Reading an Antibody Interface on the Phycobilisome Degradation Protein NblA

The surface covered by this antibody Fv lies mostly on the helices of NblA, a small cyanobacterial protein. Its middle is greasy, rich in leucine, phenylalanine and methionine. Around that patch lie polar and charged side chains, and a short loop adds a tyrosine and exposed backbone. A good binder must therefore satisfy two kinds of chemistry at once. All structures and binding effects described here were computed, not measured.

Target, NblA: MIRIRNVVQEALSSGYLTVEAEEQLRKMLSQKYDLDDFKAFMSLQEAAMAGLVKQQSRELLRSP

Starting design, heavy and light chains: VH: EVKLEESGGGLVQAGGSMKLSCVASGFSFGSYFMNWVRQSPEKGLEWVAEIAPPLPGGATHYAESVKGRFSISRDDSRSTVYLQMNNLRAEDTGIYYCTRIDSDEYGNLHYWGQGTSVTVSS VL: DIVLTQSPASLAVSPGQRATISCRPSESVKVGGYDVLNWFQQKPGQPPKLLIYAASNRESGVPARFTGSGSGTDFSLNIHPMEEDDIAMYFCQQIRINPVTFGGGTKLEIK

A model of the two together, with the target as the first chain:
């Protein structure tokens, strides 16, 4: 079973969050999740805001 | 110094609509889940809705009792979370609190606004 | 959703005596070795105030007469000695699985 923590770990280790992974997270966060998955997501949020993880979705918005 | 201030409540007829606002200050609003919790004398405290920070695009989650009728949204540039309530029913009557979930080890609802009162008349 | 069954709904206690409030979740609230069950106090006209987190830890500034205990699916809030300032509604809360849910509340009064 794919969990929020698994998607987070992949993004943190690669430094890159794909549009597919972002959509997976959105779906998972709209369903039931436990406190450990909540904490995992919050760590990804912090890493992305600190520039440690690049978001594919934001790169596409900046493309000419 | 964290402050949450709800507004937009009042009296509304059953079947009507109302939009609540909660202005936040004293923290980095865009980094936090925000929630609405309501309270009535008969049902006590009842979680209503949550909205995630923008990564991934502000995912939302609703109590079964309000699904399809209520919509939570956020405007991070104004540090404001909203609750759009449609097709209101008498059982939606109560005090609506805006709350912030902390990202500490326990994820507690440590910060609450003073609440805004919603009364749905038949 | 995890349902929290709180009892009694109302309780009157003489000053200096013990008040005991029960909270029973419909399933375990344990995460990573902790029971993530909280207790809130709410006085009239105020939002809820956190008293106890993770079943037994007092929040900063909460008097020692408030004690949380229990594990798994059976939890208690104990107030001893009861003081007039403790007249309030009390709620338990779980945060193991969203959505966060609350007990039905206990109205605590002076006898």
């Amino acid at each position: 079973m794919i969990r929020i923590r698994n998607v987070v770990q992949e993004a943190l280790s690669s430094g890159y969050l794909t549009v597919e992974a972002e959509e997976q997270l959105r779906k998972m966060l709209s369903q039931k999740y436990d406190l450990d998955d909540f904490k995992a997501f919050m760590s990804l949020q912090e890493a992305a805001m600190a520039g440690l993880v690049k978001q594919q979705s934001r790169e596409l918005l900046r493309s000419p | 110094e964290v402050k949450l201030e709800e507004s937009g409540g009042g009296l509304v007829q059953a079947g009507g609509s109302m939009k609540l606002s909660c202005v936040a200050s004293g923290f980095s609003f865009g980094s936090y889940f925000m929630n609405w919790v309501r309270q009535s004398p008969e049902k006590g405290l009842e979680w209503v809705a949550e909205i995630a920070p923008p990564l991934p695009g502000g995912a939302t989650h609703y109590a079964e009792s309000v699904k399809g009728r209520f919509s939570i949204s956020r405007d991070d540039s104004r540090s404001t979370v909203y609750l759009q309530m449609n097709n209101l029913r008498a059982e939606d009557t109560g005090i609506y609190y805006c709350t912030r979930i902390d990202s500490d080890e326990y994820g507690n609802l440590h910060y609450w606004g003073q609440g805004t009162s919603v009364t749905v008349s038949s | 959703d995890i349902v929290l069954t709180q009892s009694p709904a109302s309780l009157a206690v003489s000053p200096g005596q013990r008040a005991t409030i029960s909270c029973r979740p419909s399933e375990s609230v344990k995460v990573g070795g902790y029971d993530v069950l909280n207790w809130f106090q709410q006085k009239p006209g105020q939002p809820p105030k956190l008293l106890i987190y993770a079943a037994s830890n007092r929040e900063s500034g909460v008097p020692a007469r408030f004690t949380g205990s229990g594990s798994g699916t059976d939890f208690s809030l104990n107030i001893h000695p009861m003081e007039e300032d403790d007249i309030a509604m009390y709620f338990c809360q779980q945060i193991r699985i969203n959505p966060v849910t609350f007990g039905g509340g206990t109205k605590l009064e002076i006898k």

Residues are numbered sequentially along each chain. In the starting model, heavy-chain Phe33, Pro53, Leu55 and Pro56 covered the greasy patch around target Leu29, Phe41 and Met42. Heavy-chain Glu50 hydrogen-bonded to target Tyr33. The light chain lay over target residues Gln31 to Leu35, and its Asp1 formed a salt bridge with target Lys32. Each variant below was compared with the running best, which at first was this starting design.

1. The first variant combined heavy-chain Phe33Tyr/Ile101Leu with light-chain Val31Arg. Phe33 had packed on target Leu29, Phe38, Phe41 and Met42, Ile101 on Phe38, and light-chain Val31 on Leu35. The variant was a far poorer predicted binder, and the running best was kept. None of the three new residues settled into a reliable position in the model. Tyrosine's hydroxyl may have been unwelcome among greasy neighbors, but the three effects cannot be separated.

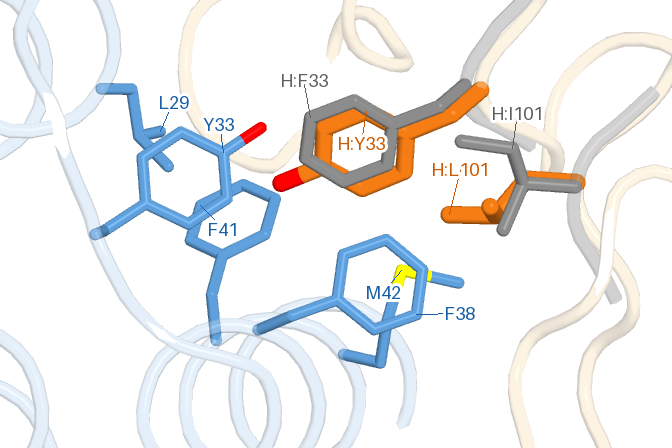
Heavy-chain Phe33Tyr/Ile101Leu, laid onto the earlier design's pose, near target Leu29, Tyr33, Phe38, Phe41 and Met42, with old side chains gray, new ones orange and target residues blue. The close-ups each come from a single predicted structure, whose polar contacts are dashed; the text follows the consensus of the predictions, so the two can differ.

2. Light-chain Gly33Asp changed a CDR-L1 residue that had no lasting contact with the target. Predicted affinity was essentially unchanged, so the mutation was not carried forward. Asp33 made no lasting contact either, which probably explains why a new negative charge mattered so little.

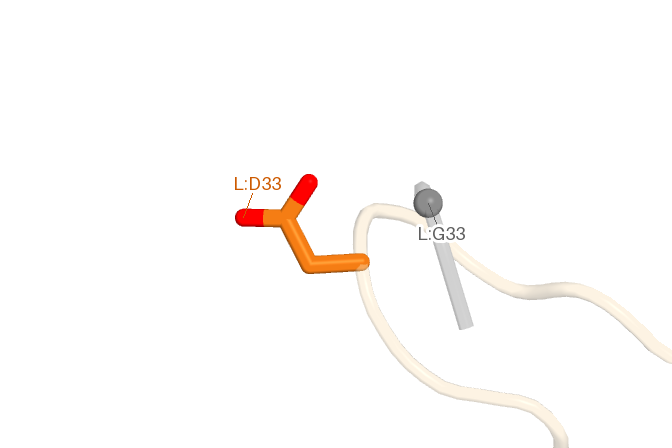
Light-chain Gly33Asp, with no target residue close enough to be drawn.

3. Heavy-chain Ser31Gln lay in CDR-H1, where Ser31 only grazed target Met42, Gln45 and Met49. The variant came out level with the running best in the prediction, and Ser31 was retained. Gln31 did pack against Met49, but a polar side chain on a greasy one probably offers little.

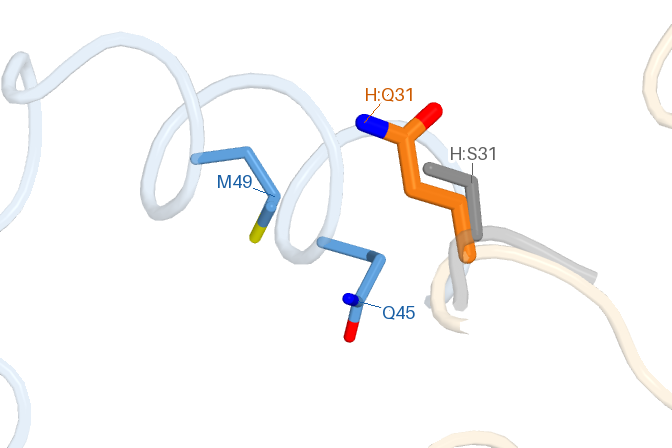
Heavy-chain Ser31Gln beside target Gln45 and Met49.

4. Heavy-chain Ser103Thr added one methyl group in CDR-H3, where Ser103 had packed on target Met42. It was predicted to leave binding about the same, and the running best stood. Thr103 packed on Met42 just as serine had, in keeping with so small a change.

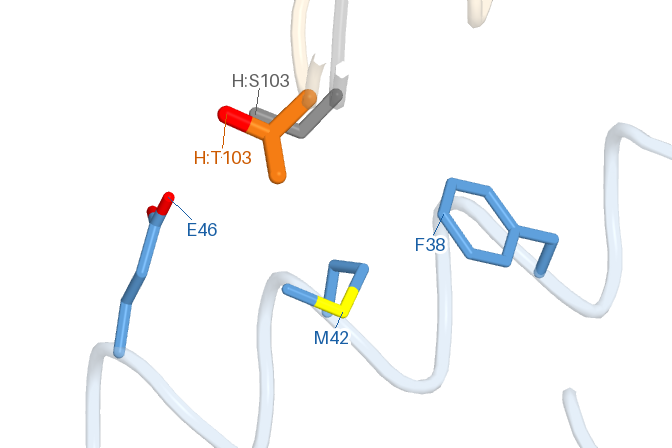
Heavy-chain Ser103Thr near target Phe38, Met42 and Glu46.

5. This variant joined heavy-chain Phe33Met/Leu55Met with light-chain Arg96Val. Phe33 had its four greasy partners, while Leu55 packed on target Leu17, Phe41, Leu44, Gln45 and Gln55. Light-chain Arg96 paired backbone to backbone with Leu35. Predicted affinity decreased, and nothing was carried forward. The model placed none of the new residues with confidence. Flexible methionines may fill a greasy patch less firmly, though the three mutations were not tested apart.

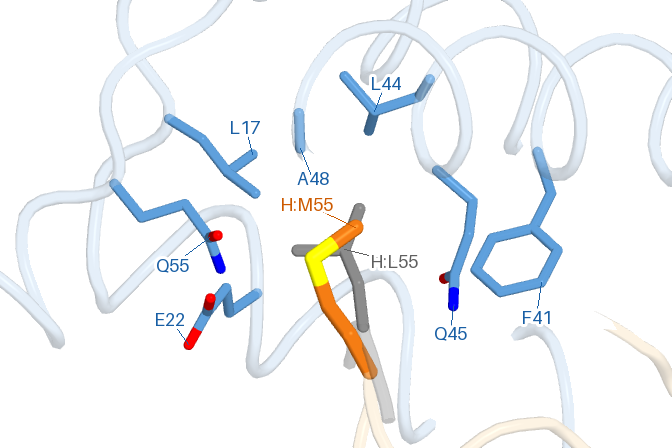
Heavy-chain Leu55Met with target Leu17, Glu22, Phe41, Leu44, Gln45, Ala48 and Gln55.

6. Heavy-chain Ala59Ile was tested alone. The small Ala59, in CDR-H2, had packed on target Arg26 and Leu29. The mutation was predicted to diminish binding, so alanine stayed. Ile59 had no dependable placement in the model, and its extra bulk probably crowded a close contact.

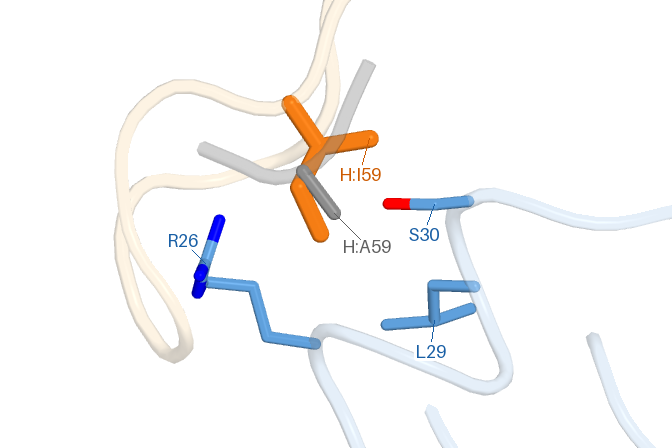
Heavy-chain Ala59Ile beside target Arg26, Leu29 and Ser30.

7. Three light-chain mutations came together: Val31Ser/Ile97Leu/Asn98Thr. Val31 had packed on target Leu35, and Ile97 on Lys32 and Asp34. Asn98 had packed on Lys32 and Tyr33, with side-chain hydrogen bonds to the backbone of Gln31 and Tyr33 and a backbone pairing with Tyr33. The variant was a better predicted binder and became the running best, with all three mutations carried forward. Ser31 still touched Leu35 and now hydrogen-bonded to Asp36. Leu97 kept only Asp34. Thr98 held on to Tyr33 through packing, the backbone pairing and a side-chain hydrogen bond to its backbone. The new polar contact with Asp36 may have helped, but credit belongs to the set.

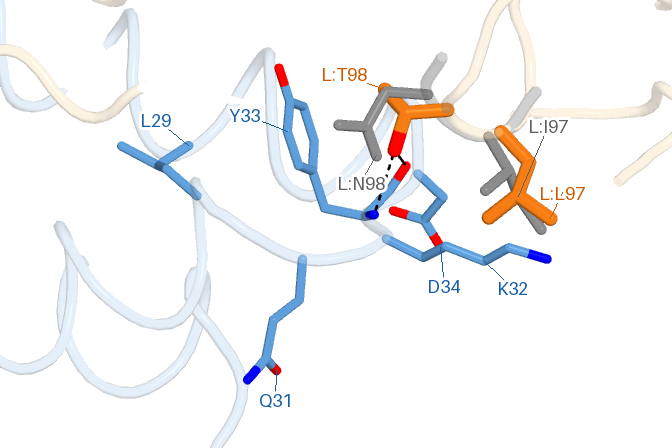
Light-chain Ile97Leu/Asn98Thr around target Leu29, Gln31, Lys32, Tyr33 and Asp34.

8. Heavy-chain Phe33Trp/Gly57His was combined with light-chain Pro99Leu. Phe33 still packed on its four greasy partners, Gly57 lay just within reach of target Glu22 and Arg26, and light-chain Pro99 just within reach of Lys32. The variant came out far behind in the prediction, and the running best remained. All three replacements were poorly defined in the model. Tryptophan may simply be too large for the space phenylalanine filled, although its companions could share the blame.

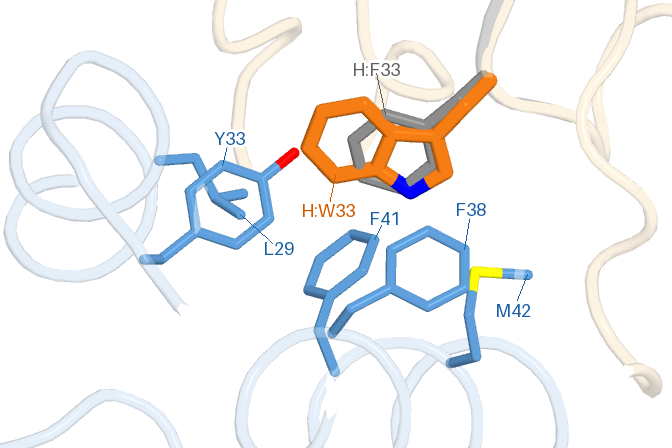
Heavy-chain Phe33Trp, laid onto the earlier design's pose, near target Leu29, Tyr33, Phe38, Phe41 and Met42.

9. Heavy-chain Glu105Asp was paired with light-chain Thr98Ser. Glu105 had only light contact with target Leu35 and Lys39, whereas Thr98 was firmly engaged with Tyr33. The pair was predicted to diminish binding and was dropped. Asp105 gained a backbone hydrogen bond to Lys39, and Ser98 kept every contact threonine had made. Elsewhere, heavy-chain Glu50 stopped packing on Tyr33 and His61 stopped packing on Gln31. Those losses fit the decline but do not show which mutation caused it.

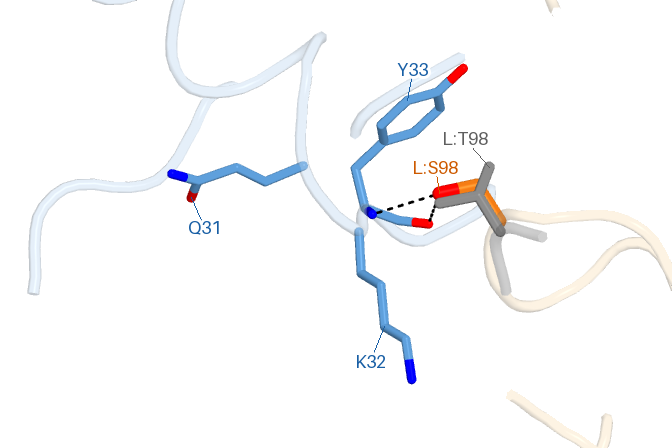
Light-chain Thr98Ser beside target Gln31, Lys32 and Tyr33.

10. Heavy-chain Phe33Asn/Pro53Met altered two residues on the greasy patch. Phe33 had its usual four partners, and Pro53 packed on target Phe41 and Gln45. Predicted affinity decreased sharply, and neither mutation was kept. Neither new side chain had a trustworthy position. Asparagine's polar amide is probably a poor substitute for an aromatic ring here, but the part played by Met53 is unknown.

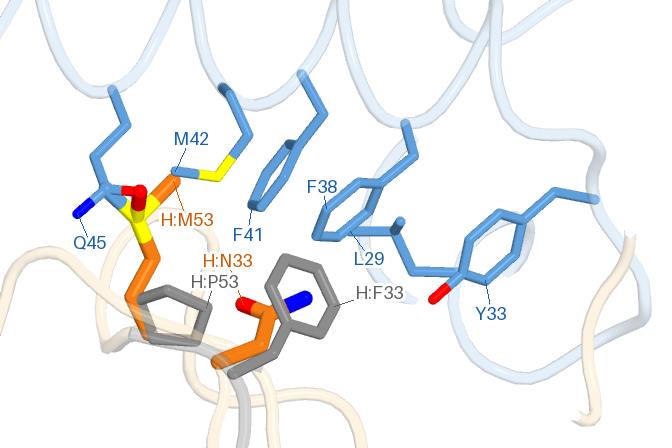
Heavy-chain Phe33Asn/Pro53Met near target Leu29, Tyr33, Phe38, Phe41, Met42 and Gln45.

11. Heavy-chain Phe33Leu/Asp102Glu paired that central position with a residue that merely skimmed target Phe38. The variant was a much poorer predicted binder, leaving the running best in place. Leu33 packed on Phe38 alone, without Leu29, Phe41 or Met42, and Glu102 touched Phe38 as lightly as aspartate had. Heavy-chain Pro56 also lost its backbone hydrogen bond to Arg26. Leucine, smaller and not aromatic, probably covered too little of the patch.

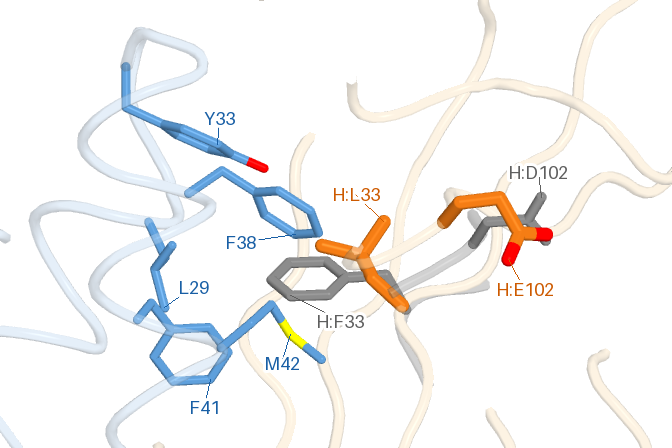
Heavy-chain Phe33Leu/Asp102Glu around target Leu29, Tyr33, Phe38, Phe41 and Met42.

12. Heavy-chain Phe33Ile/Glu50Asp changed the central aromatic residue together with Glu50, which hydrogen-bonded to and packed on target Tyr33. Binding was predicted to be greatly diminished, and the running best did not change. Both new residues were uncertain in the model. Aspartate keeps the negative charge but is shorter, so it may not reach Tyr33 as well; the loss of Phe33 could matter equally.

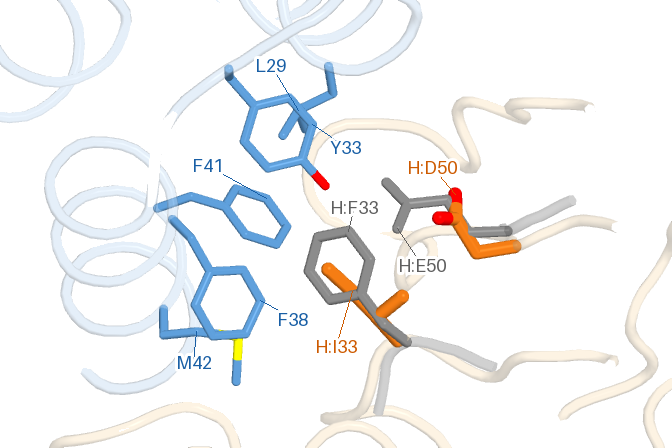
Heavy-chain Phe33Ile/Glu50Asp near target Leu29, Tyr33, Phe38, Phe41 and Met42.

13. Heavy-chain Leu55Asp was joined by light-chain Pro99Phe. In the running best, Leu55 packed on target Gln45, Ala48 and Gln55, while Pro99 made only slight contact with Lys32. The variant fell far behind in the prediction and was set aside. Neither residue could be placed reliably. A negative charge where a greasy leucine had packed is a likely cause, though Phe99 was never tested separately.

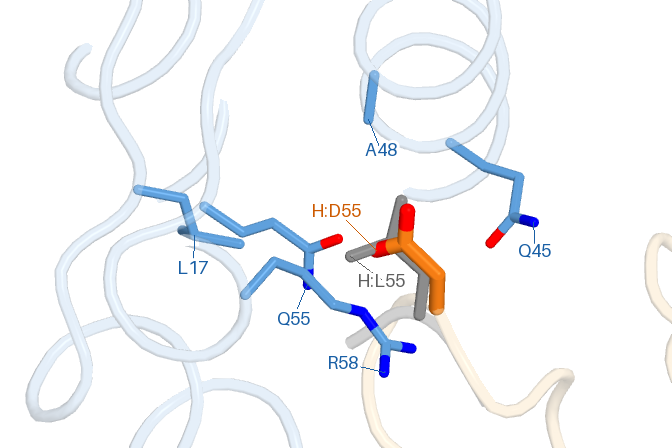
Heavy-chain Leu55Asp, laid onto the earlier design's pose, with target Leu17, Gln45, Ala48, Gln55 and Arg58.

14. Heavy-chain Ser31His/Pro56Met/Gly107Leu spanned all three heavy-chain CDRs. Ser31 packed on target Met49, and Pro56 packed on Leu29 and Phe41 with a backbone hydrogen bond to Arg26. Gly107 had no steady partner. The variant was a poorer predicted binder, and no mutation was carried forward. Yet His31 kept Met49, Met56 packed on Glu22, Leu25, Arg26 and Phe41, and Leu107 reached Leu35, Phe38 and Lys39. The Arg26 hydrogen bond and the Leu29 contact were gone, but the contacts as a whole do not explain the result.

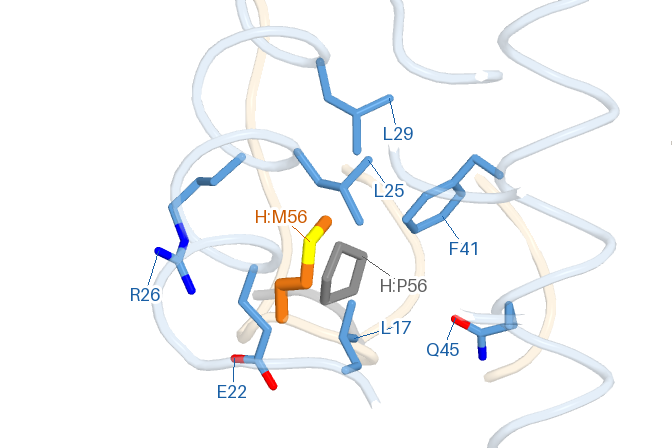
Heavy-chain Pro56Met among target Leu17, Glu22, Leu25, Arg26, Leu29, Phe41 and Gln45.

15. Heavy-chain Phe33Leu/Ser103Glu/Glu105Arg again included the central aromatic position. Ser103 now only brushed target Met42, and Glu105 brushed Leu35 and Lys39. Predicted affinity dropped heavily, so the running best was retained. No new residue had a clear position. Arg105 would bring a positive charge near the positive Lys39, one plausible problem among three mutations.

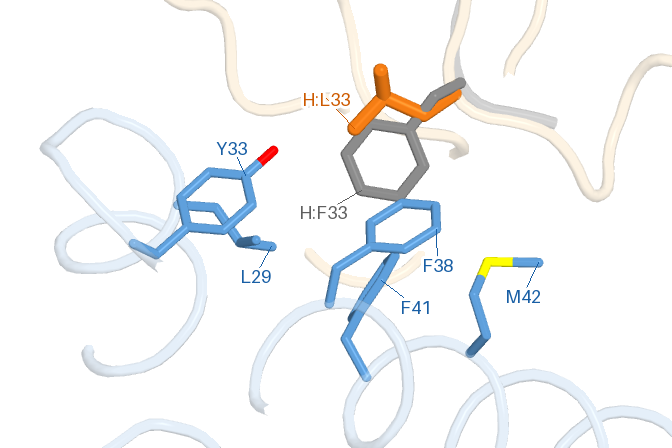
Heavy-chain Phe33Leu near target Leu29, Tyr33, Phe38, Phe41 and Met42.

16. Heavy-chain Pro56Val was combined with light-chain Arg96Lys. Pro56 packed on target Leu29 and Phe41 and held Arg26 through its backbone, while Arg96 paired with the backbone of Leu35. The variant came out ahead in the prediction and became the running best, so both mutations were carried forward. Val56 kept the Arg26 hydrogen bond and packed on Glu22, Leu25 and Phe41, and Lys96 preserved the backbone pairing. Heavy-chain Ser103 also packed on Phe38. A compact greasy valine may suit this patch, but the two mutations were not separated.

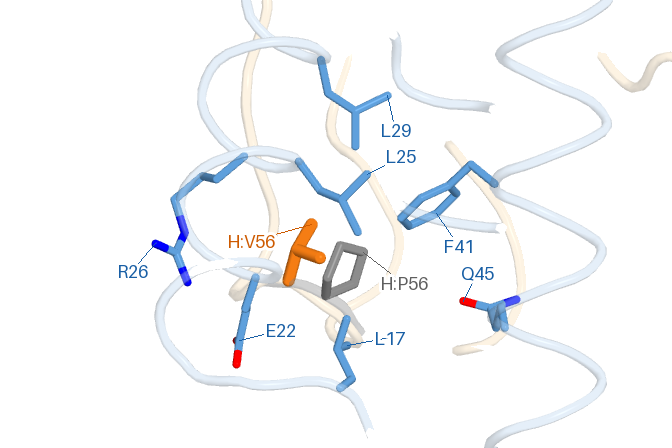
Heavy-chain Pro56Val among target Leu17, Glu22, Leu25, Arg26, Leu29, Phe41 and Gln45.

17. Heavy-chain Pro53Thr was a single mutation at a residue that packed on target Phe41 and Gln45. It was predicted to boost binding and was carried forward into a new running best. Thr53 gave up Phe41 but hydrogen-bonded to Gln45 while still packing on it. Some neighboring contacts were gained and others lost. The likeliest reason is that threonine's hydroxyl suits the polar Gln45 better than proline can.

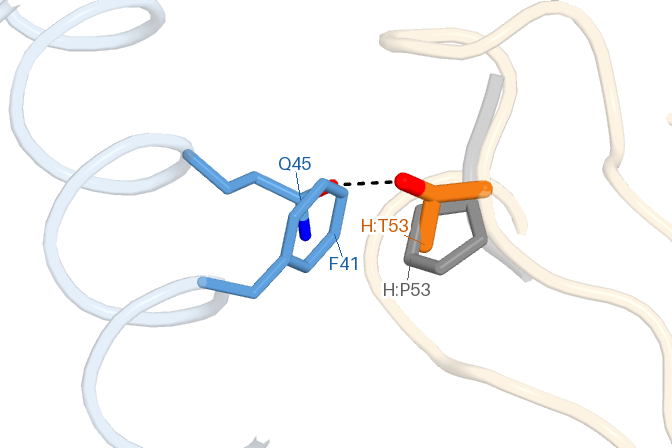
Heavy-chain Pro53Thr beside target Phe41 and Gln45.

18. Heavy-chain Glu50Leu/Thr53Glu altered two polar contacts, the hydrogen bonds from Glu50 to target Tyr33 and from Thr53 to Gln45. The variant was a far poorer predicted binder, and the running best was left as it was. Leu50 scarcely met Tyr33, and Glu53 packed on Phe41 and Gln45 without the hydrogen bond. Light-chain Ile95 also lost its packing on Leu35. Losing polar partners probably hurt, but the two mutations share the result.

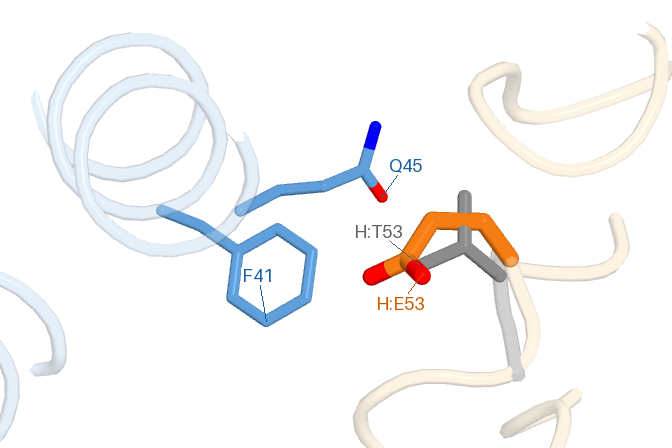
Heavy-chain Thr53Glu beside target Phe41 and Gln45.

The overall best was therefore the variant from paragraph 17. It carries heavy-chain Pro53Thr/Pro56Val and light-chain Val31Ser/Arg96Lys/Ile97Leu/Asn98Thr, and its predicted affinity is far above that of the starting design.

Final design, heavy and light chains: VH: EVKLEESGGGLVQAGGSMKLSCVASGFSFGSYFMNWVRQSPEKGLEWVAEIATPLVGGATHYAESVKGRFSISRDDSRSTVYLQMNNLRAEDTGIYYCTRIDSDEYGNLHYWGQGTSVTVSS VL: DIVLTQSPASLAVSPGQRATISCRPSESVKSGGYDVLNWFQQKPGQPPKLLIYAASNRESGVPARFTGSGSGTDFSLNIHPMEEDDIAMYFCQQIKLTPVTFGGGTKLEIK

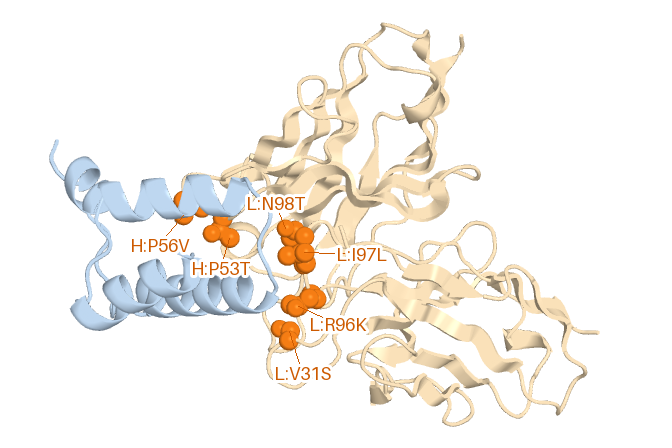
The whole final complex, with the target pale blue, the binder pale orange and the side chains that differ from the start shown as orange spheres.

What does this target want from a binder? The predictions favor a greasy heavy-chain center edged with well-matched polar contacts. Heavy-chain Phe33 appears central: tyrosine, methionine, tryptophan, asparagine, leucine and isoleucine all accompanied losses, though always alongside other mutations. Leu55 should probably stay leucine, since methionine and aspartate both appeared in poorer variants. At position 56, valine was part of a gain and methionine part of a loss.

Polar residues belong where they have partners. Threonine at heavy-chain 53 has the clearest support, because it was tested alone. Glu50 seems worth keeping for Tyr33, as variants with aspartate or leucine there fared much worse. In the light chain, Ser31, Leu97 and Thr98 are favored as a group, facing target Asp36, Asp34 and Tyr33. Lys96 is acceptable where the backbone makes the contact with Leu35.

The predictions advise against bulk at heavy-chain Ala59, where isoleucine alone was harmful. They also suggest caution about placing charge on the greasy patch. Light-chain Gly33 and heavy-chain Ser31 and Ser103 tolerated the single mutations tried, but gave no gain.